Client: How does a binder grip a surface where exposed tryptophans and aliphatic side chains lie among lysines and arginine? That is the problem posed by this site on UPF0102 protein HKBW3S34_00748, from Candidatus Hakubella thermalkaliphila.

The target sequence: MDMALSKGARGELLARQFLAQNGYTIIHTNYRCKIGEIDIIALRGETLSFVEVRSRYSSTVCHPLESVDWIKQWKIKRIAELFLSRNGKYGHLKVRFDIVTILQEGQRRTLQHIPDAFR

The starting minibinder, 75 residues long: MTPRKLLKDARRATRKQFRKLMRRAAKLLKKGELTKEDAKKYYKEFRKQAKQFLEEFLNNADDDDDDDDDDDDDQ

Here is the predicted structure of the unmutated complex.
Amino acid sequence: MDMALSKGARGELLARQFLAQNGYTIIHTNYRCKIGEIDIIALRGETLSFVEVRSRYSSTVCHPLESVDWIKQWKIKRIAELFLSRNGKYGHLKVRFDIVTILQEGQRRTLQHIPDAFR
Amino acid sequence: MTPRKLLKDARRATRKQFRKLMRRAAKLLKKGELTKEDAKKYYKEFRKQAKQFLEEFLNNADDDDDDDDDDDDDQ
Repeated sequence: MDMALSKGARGELLARQFLAQNGYTIIHTNYRCKIGEIDIIALRGETLSFVEVRSRYSSTVCHPLESVDWIKQWKIKRIAELFLSRNGKYGHLKVRFDIVTILQEGQRRTLQHIPDAFR
Repeated sequence: MTPRKLLKDARRATRKQFRKLMRRAAKLLKKGELTKEDAKKYYKEFRKQAKQFLEEFLNNADDDDDDDDDDDDDQ
């Protein structure tokens, strides 16, 4: 099983485990619709978090004019609206968009949770 | 959200991102940290990405007419 996991699936598993260990209830993983997908939907207290998981190498440098993330973030926001319209029981919660980055530095992996990473 | 509203919102998001890209490029050109040739390269890549993004929604919206009703561009 572990030999078959992609880098992205491995990162998503680590992110889910981290969030659960930090008091989040995992509502969904890989929530999909026609617009796209959200990696993790998690709840802690009165906050519902829509989480994007990213795997990065420490040597990766993005030019300031490279802006690929804006499409995915737009999609996540639209999917979150759809999720809330279909799950009214969460309608009173504060909505937050988070990123979990898994940074690979050789053999070492570092997980960084960035709450409220975009709006 | 209806397919038509989703396309309208996607077009609005694309215009906002384009303005942001142009402002960043202008600053880098002024500083000499970006050549005009490289600025054209990033512009072409943005247009390609934007076209592909918007095409995802055109078939669902069935909105191919010319009466452009996304004239809310002061944001």

Consultant: It has to cover greasy surface while accommodating the nearby charges. Every structure and outcome here is a model's prediction, not a measurement. Replacements are always in the binder, and each candidate is compared with the parent sequence, the best design so far.

Client: Does L28Q with D67N reduce the binder's hold on the target?

Consultant: No, the predicted hold is about the same, so the parent sequence stays. In helix 1, L28 rests against target L65, which glutamine only grazes. Binder loop position 67 makes no lasting contact either way.

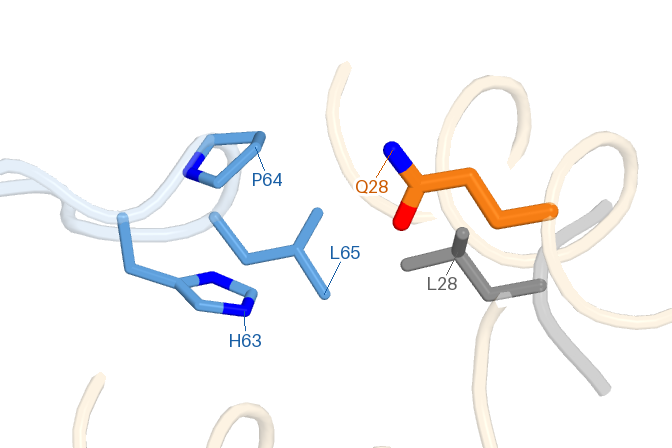
L28Q near target H63, P64 and L65, with the old side chain gray, the new one orange and target residues blue. Dashes in these pictures mark polar contacts in a single prediction; a bond that most other predictions lack is treated as absent in the text.

Client: Does the L6I, A13L, Q17E candidate bind less or more avidly?

Consultant: Far less avidly, by prediction. The original helix 1 residues cover target I35, W70, W74 and R78, and the candidate has no reliable placement. Leucine may be too bulky where A13 meets target W74, but no replacement is tested alone.

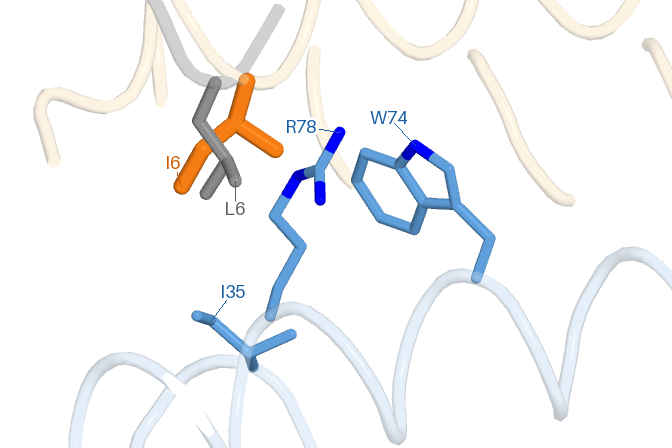
L6I beside target I35, W74 and R78.

Client: Classify T14R with Q17I: affinity-enhancing, affinity-reducing or neutral?

Consultant: Strongly affinity-reducing in the model. Binder T14 and Q17 both lie against target W70. A long cation and a branched side chain may fit that ring poorly, though no dependable pose emerges to show it.

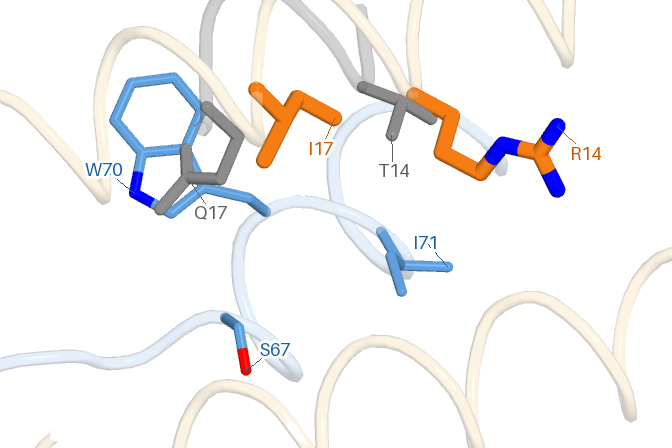
Q17I and T14R near target S67, W70 and I71.

Client: Give a verdict on L6A, Q17L and F53N: tighter, looser or the same?

Consultant: Much looser, as predicted here, with no settled pose. F53 in binder helix 2 spans target W70, I71, W74 and K75. Small, polar asparagine probably cannot cover them, while L6A also removes nonpolar surface and Q17L alters another partner of target W70.

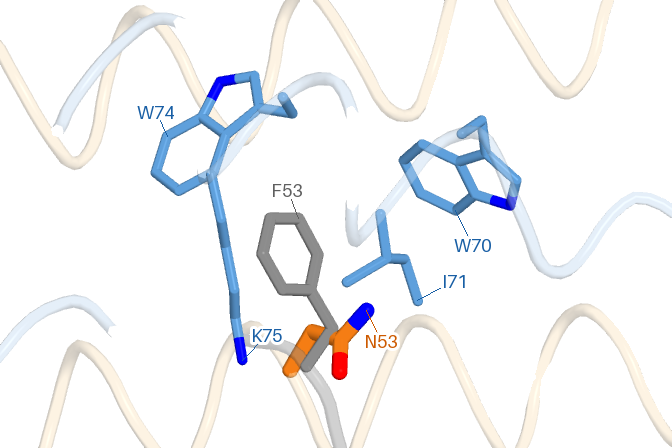
F53N laid onto the parent's pose, with target W70, I71, W74 and K75.

Client: Evaluate the effect of D9F, L21V and F53L on affinity.

Consultant: Predicted affinity drops sharply, and the placement is uncertain. Phenylalanine cannot reproduce binder D9's hydrogen bond to target W74 or its salt bridge with target R78. The other replacements shrink side chains facing target L65 and the tryptophans, so blame is hard to assign.

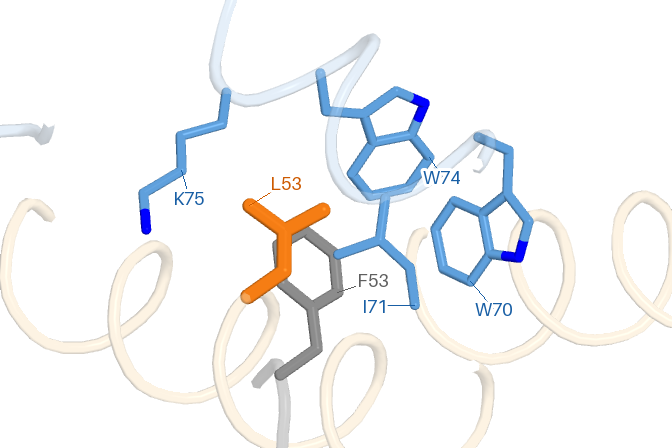
F53L among target W70, I71, W74 and K75.

Client: Do T14A, Q17F and L34W weaken the hold?

Consultant: Yes, the modelled hold is greatly reduced. Two partners of target W70 change size, and binder loop residue L34, which touches target L65, becomes much larger. Crowding is plausible, but there is no trustworthy pose to inspect.

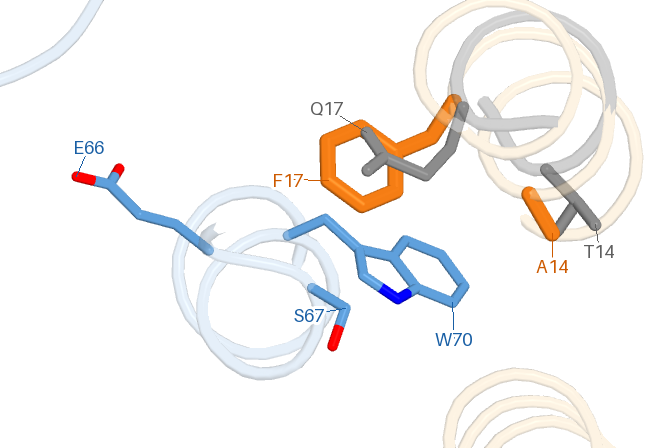
Q17F and T14A near target E66, S67 and W70.

Client: Does R24L with D74E bind less or more avidly than the parent sequence?

Consultant: More avidly in the prediction, and it becomes the parent sequence. Binder R24 touches target L65 and hydrogen-bonds to the backbone of target P64. Leucine gives up that bond but nestles against both residues, which plausibly suits their nonpolar side chains. Binder loop position 74 has no steady contact, making R24L the likelier cause, though it is not isolated.

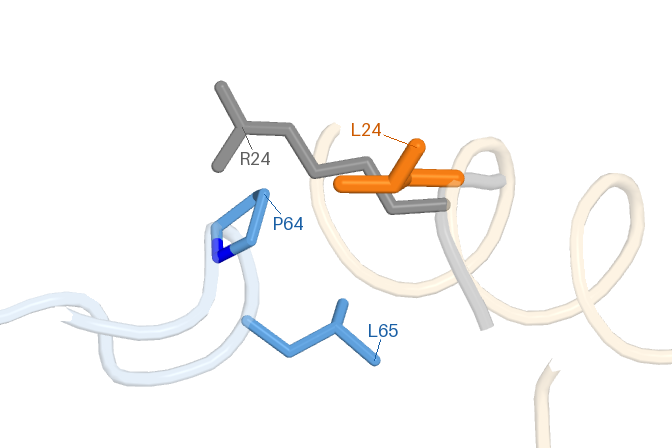
R24L beside target P64 and L65.

Client: How would you classify L24F, L28E and L34I?

Consultant: Strongly affinity-reducing, as computed. All three positions lose touch with target L65, as does binder A25, although F24 still meets target P64. Binder Y42 also leaves target E66, while binder Q49 gains target S67. Uncovering the target leucine is the probable cost.

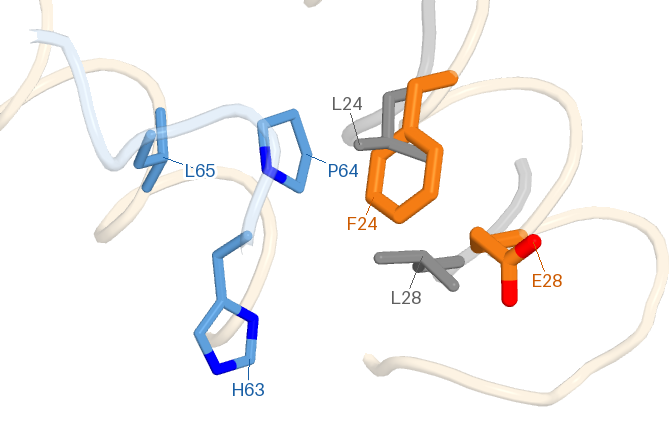
L24F and L28E near target H63, P64 and L65.

Client: Tighter, looser or the same with P3W, D9M and L21F?

Consultant: Predicted tighter, and all three enter the parent sequence. In helix 1, W3 leans on target K34, where proline had no steady contact, and F21 keeps target L65 but not S67. M9 trades aspartate's contacts with target W74 and salt bridge to target R78 for packing against that arginine. Binder M1 leaves the arginine and gains a backbone hydrogen bond to target K34, while binder L6 loses target W74. Lysine and arginine have hydrocarbon stems that may welcome nonpolar partners, but the credit belongs to the set.

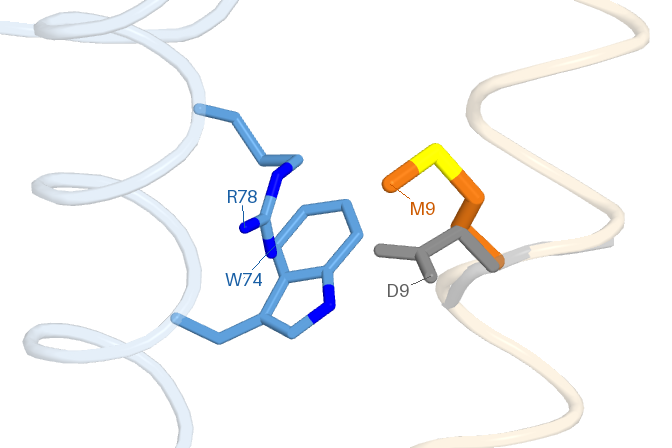
D9M beside target W74 and R78.

Client: What do L6A, M9A and Q49K do to affinity?

Consultant: Computed affinity falls steeply. The alanines let go of target I35 and R78 and merely brush target W74, probably because they lack reach. Binder M1 loses its hydrogen bond, although binder W3 gains target I35. In helix 2, K49 touches target V68 as glutamine does.

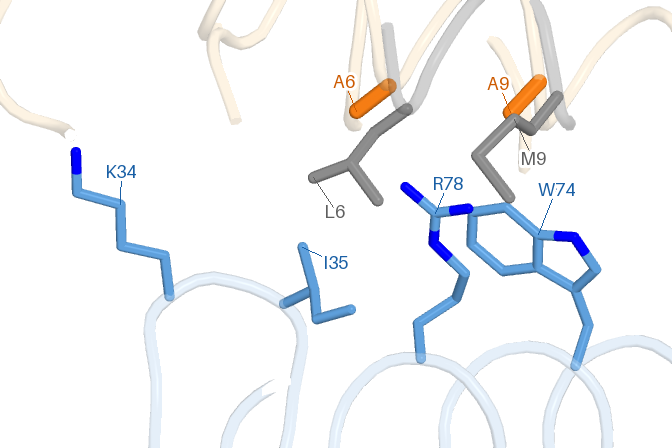
L6A and M9A near target K34, I35, W74 and R78.

Client: Does F57Q with D72Y reduce the hold?

Consultant: No, the expected hold is essentially unchanged, and neither is kept. Glutamine in helix 2 still lies against target W74, so a ring seems optional there. Binder loop position 72 stays unengaged. Target K34's backbone hydrogen bond passes from binder M1 to N60, while binder M1 and W3 pick up target E81 and I35, respectively.

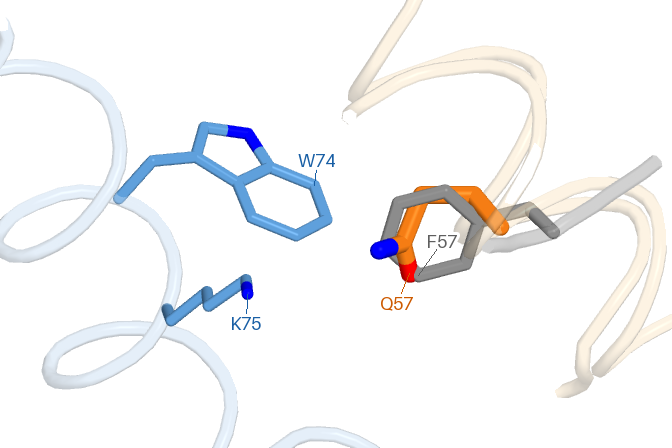
F57Q beside target W74 and K75.

Client: Is binding less or more avid with T14E and A25R?

Consultant: About equally avid in the model, so the parent sequence stands. E14 keeps threonine's contact with target W70, and R25 keeps alanine's with target L65. Their carbon stems may supply the packing while their charges reach water.

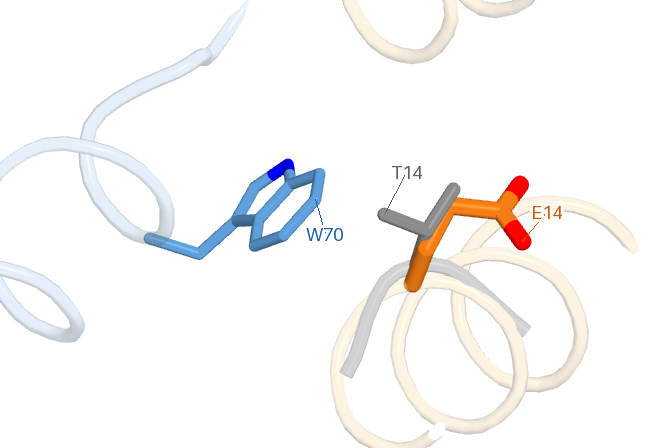
T14E beside target W70.

Client: Classify the M1K, L24R, F53Q candidate.

Consultant: Predicted to be severely affinity-reducing, with no convincing pose. Arginine returns opposite target P64 and L65, the residue bonded to target K34 changes, and the ring spanning both target tryptophans disappears. Lost nonpolar coverage is a reasonable guess.

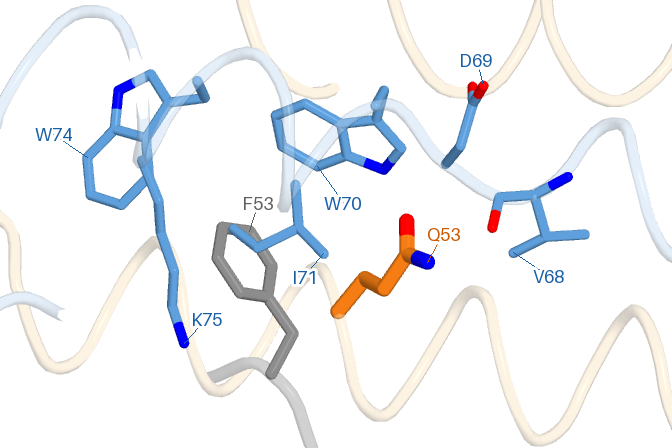
F53Q with target W70, I71, W74 and K75.

Client: What is the verdict on A25G with F53L?

Consultant: Far looser, by prediction, and without a reliable placement. Leucine is greasy, but may not replace F53's broad face against the target tryptophans. Glycine also removes the methyl touching target L65 and can destabilize a helix, so either could be responsible.

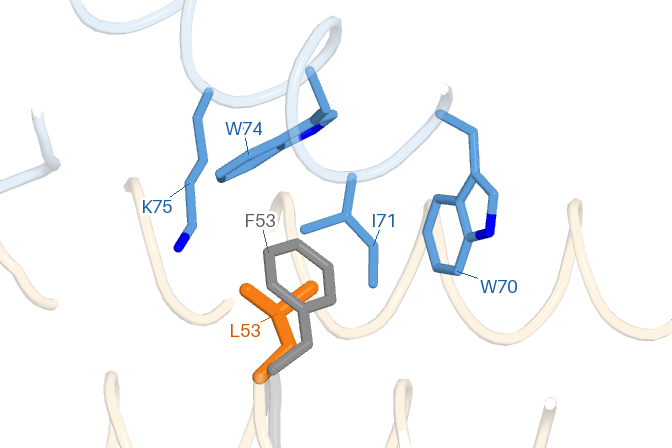
F53L laid onto the parent's pose, with target W70, I71, W74 and K75.

Client: Evaluate A10Q, L28F and D67E.

Consultant: Modelled affinity decreases greatly. F28 extends beyond target L65 to H63 and P64, but binder L24 loses both its partners, suggesting that the ring displaces it. Binder M1's hydrogen bond also goes. Q10 still meets target W74, and binder position 67 remains uninvolved.

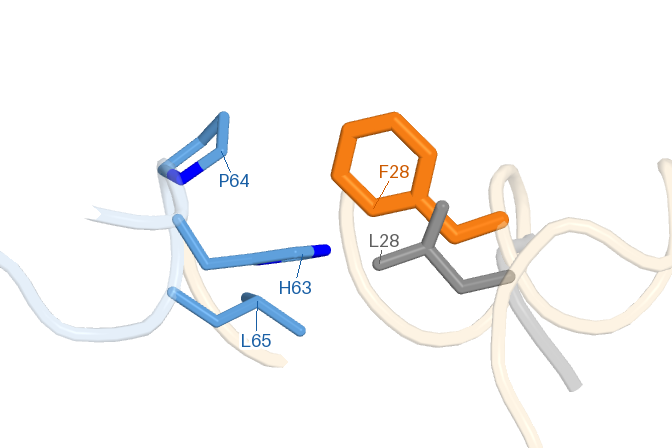
L28F near target H63, P64 and L65.

Client: Do L6F and M9H loosen the hold?

Consultant: Yes, the predicted hold is reduced. F6 adds target K34 and W74 to leucine's contacts, binder W3 gains target I35, and position 9 shifts from target R78 to W74. Losing methionine against the arginine may outweigh those gains, but the contacts do not settle it.

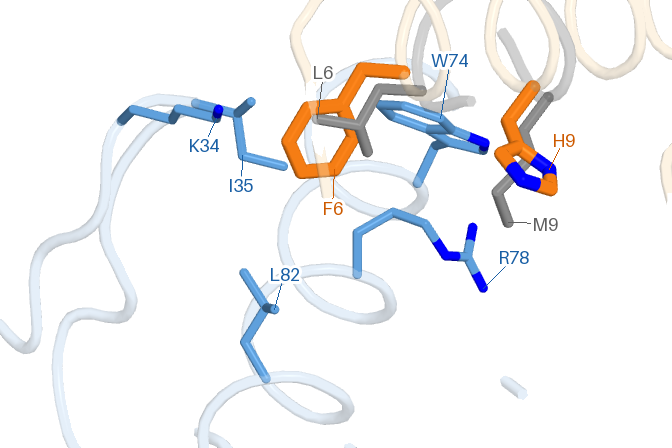
L6F and M9H among target K34, I35, W74 and R78.

Client: Does A10S with L24W bind less or more avidly?

Consultant: Much less avidly, as modelled, with no dependable pose. Serine puts a hydroxyl where alanine meets target W74, and tryptophan may be too large for leucine's place against target P64 and L65.

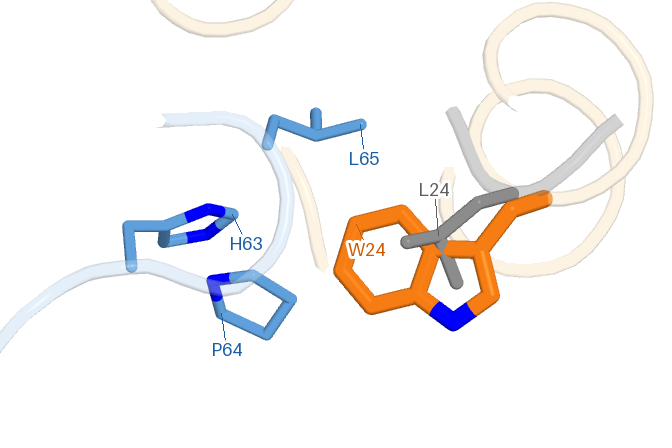
L24W laid onto the parent's pose, with target H63, P64 and L65.

Client: Is A10L with Q17M affinity-enhancing, affinity-reducing or neutral?

Consultant: Heavily affinity-reducing in the prediction. Binder A10 and Q17 sit against target W74 and W70, respectively. Greasier side chains may spoil that close fit, though the candidate's placement is too uncertain to say how.

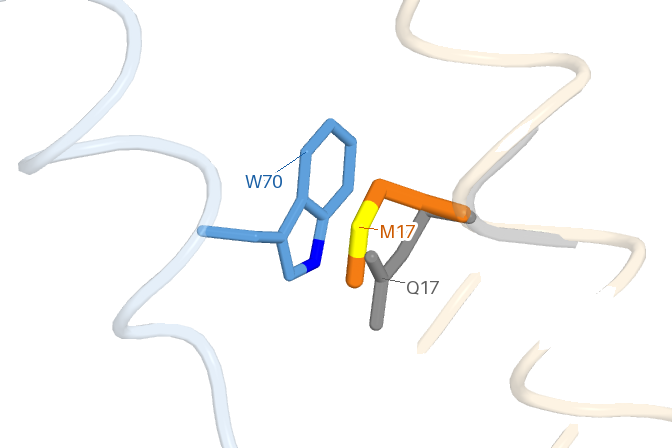
Q17M laid onto the parent's pose, with target W70.

Client: Give a verdict on M1L, T14V and Q49H.

Consultant: Looser, by prediction. L1 retains the backbone hydrogen bond to target K34, V14 still touches target W70, and H49 keeps target V68 while adding a hydrogen bond to target S67. These contacts do not explain the decline.

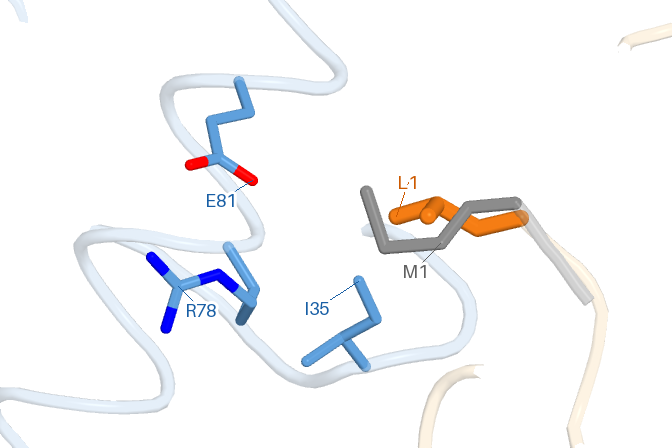
M1L near target I35, R78 and E81.

Client: Which design comes out best overall?

Consultant: The one carrying P3W, D9M, L21F, R24L and D74E. It is predicted to bind better than the start, with a confidently modelled interface.

Its sequence: MTWRKLLKMARRATRKQFRKFMRLAAKLLKKGELTKEDAKKYYKEFRKQAKQFLEEFLNNADDDDDDDDDDDDEQ

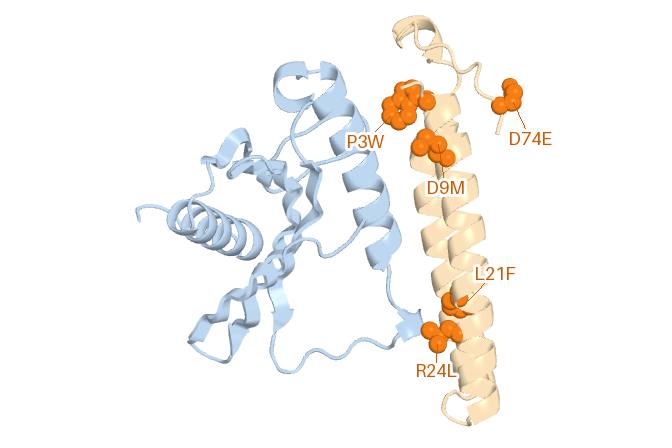
The final complex, with the target pale blue, the binder pale orange and side chains that differ from the start as orange spheres.

Client: What does this target want from a binder?

Consultant: The predictions favor closely fitted, mostly nonpolar coverage of three patches. Around target W70 and W74, they favor binder F53, small alanines at 10 and 13, and Q17, supported by F46 and by E56's salt bridge to target K75. Every candidate altering binder position 10, 17 or 53 fares far worse, though always alongside other replacements.

At target P64 and L65, they favor leucine at binder position 24, with F21, L34 and Y42 nearby. At target K34, I35 and R78, they favor binder W3, L6 and M9, nonpolar side chains with enough reach, plus M1's backbone hydrogen bond.

Binder positions 14, 25, 28 and 57 tolerate certain polar residues, and the acidic tail makes no steady contact. The predictions argue against trimming positions 6 and 9 together, crowding 24 or 28 with aromatic rings, and giving up the ring at 53.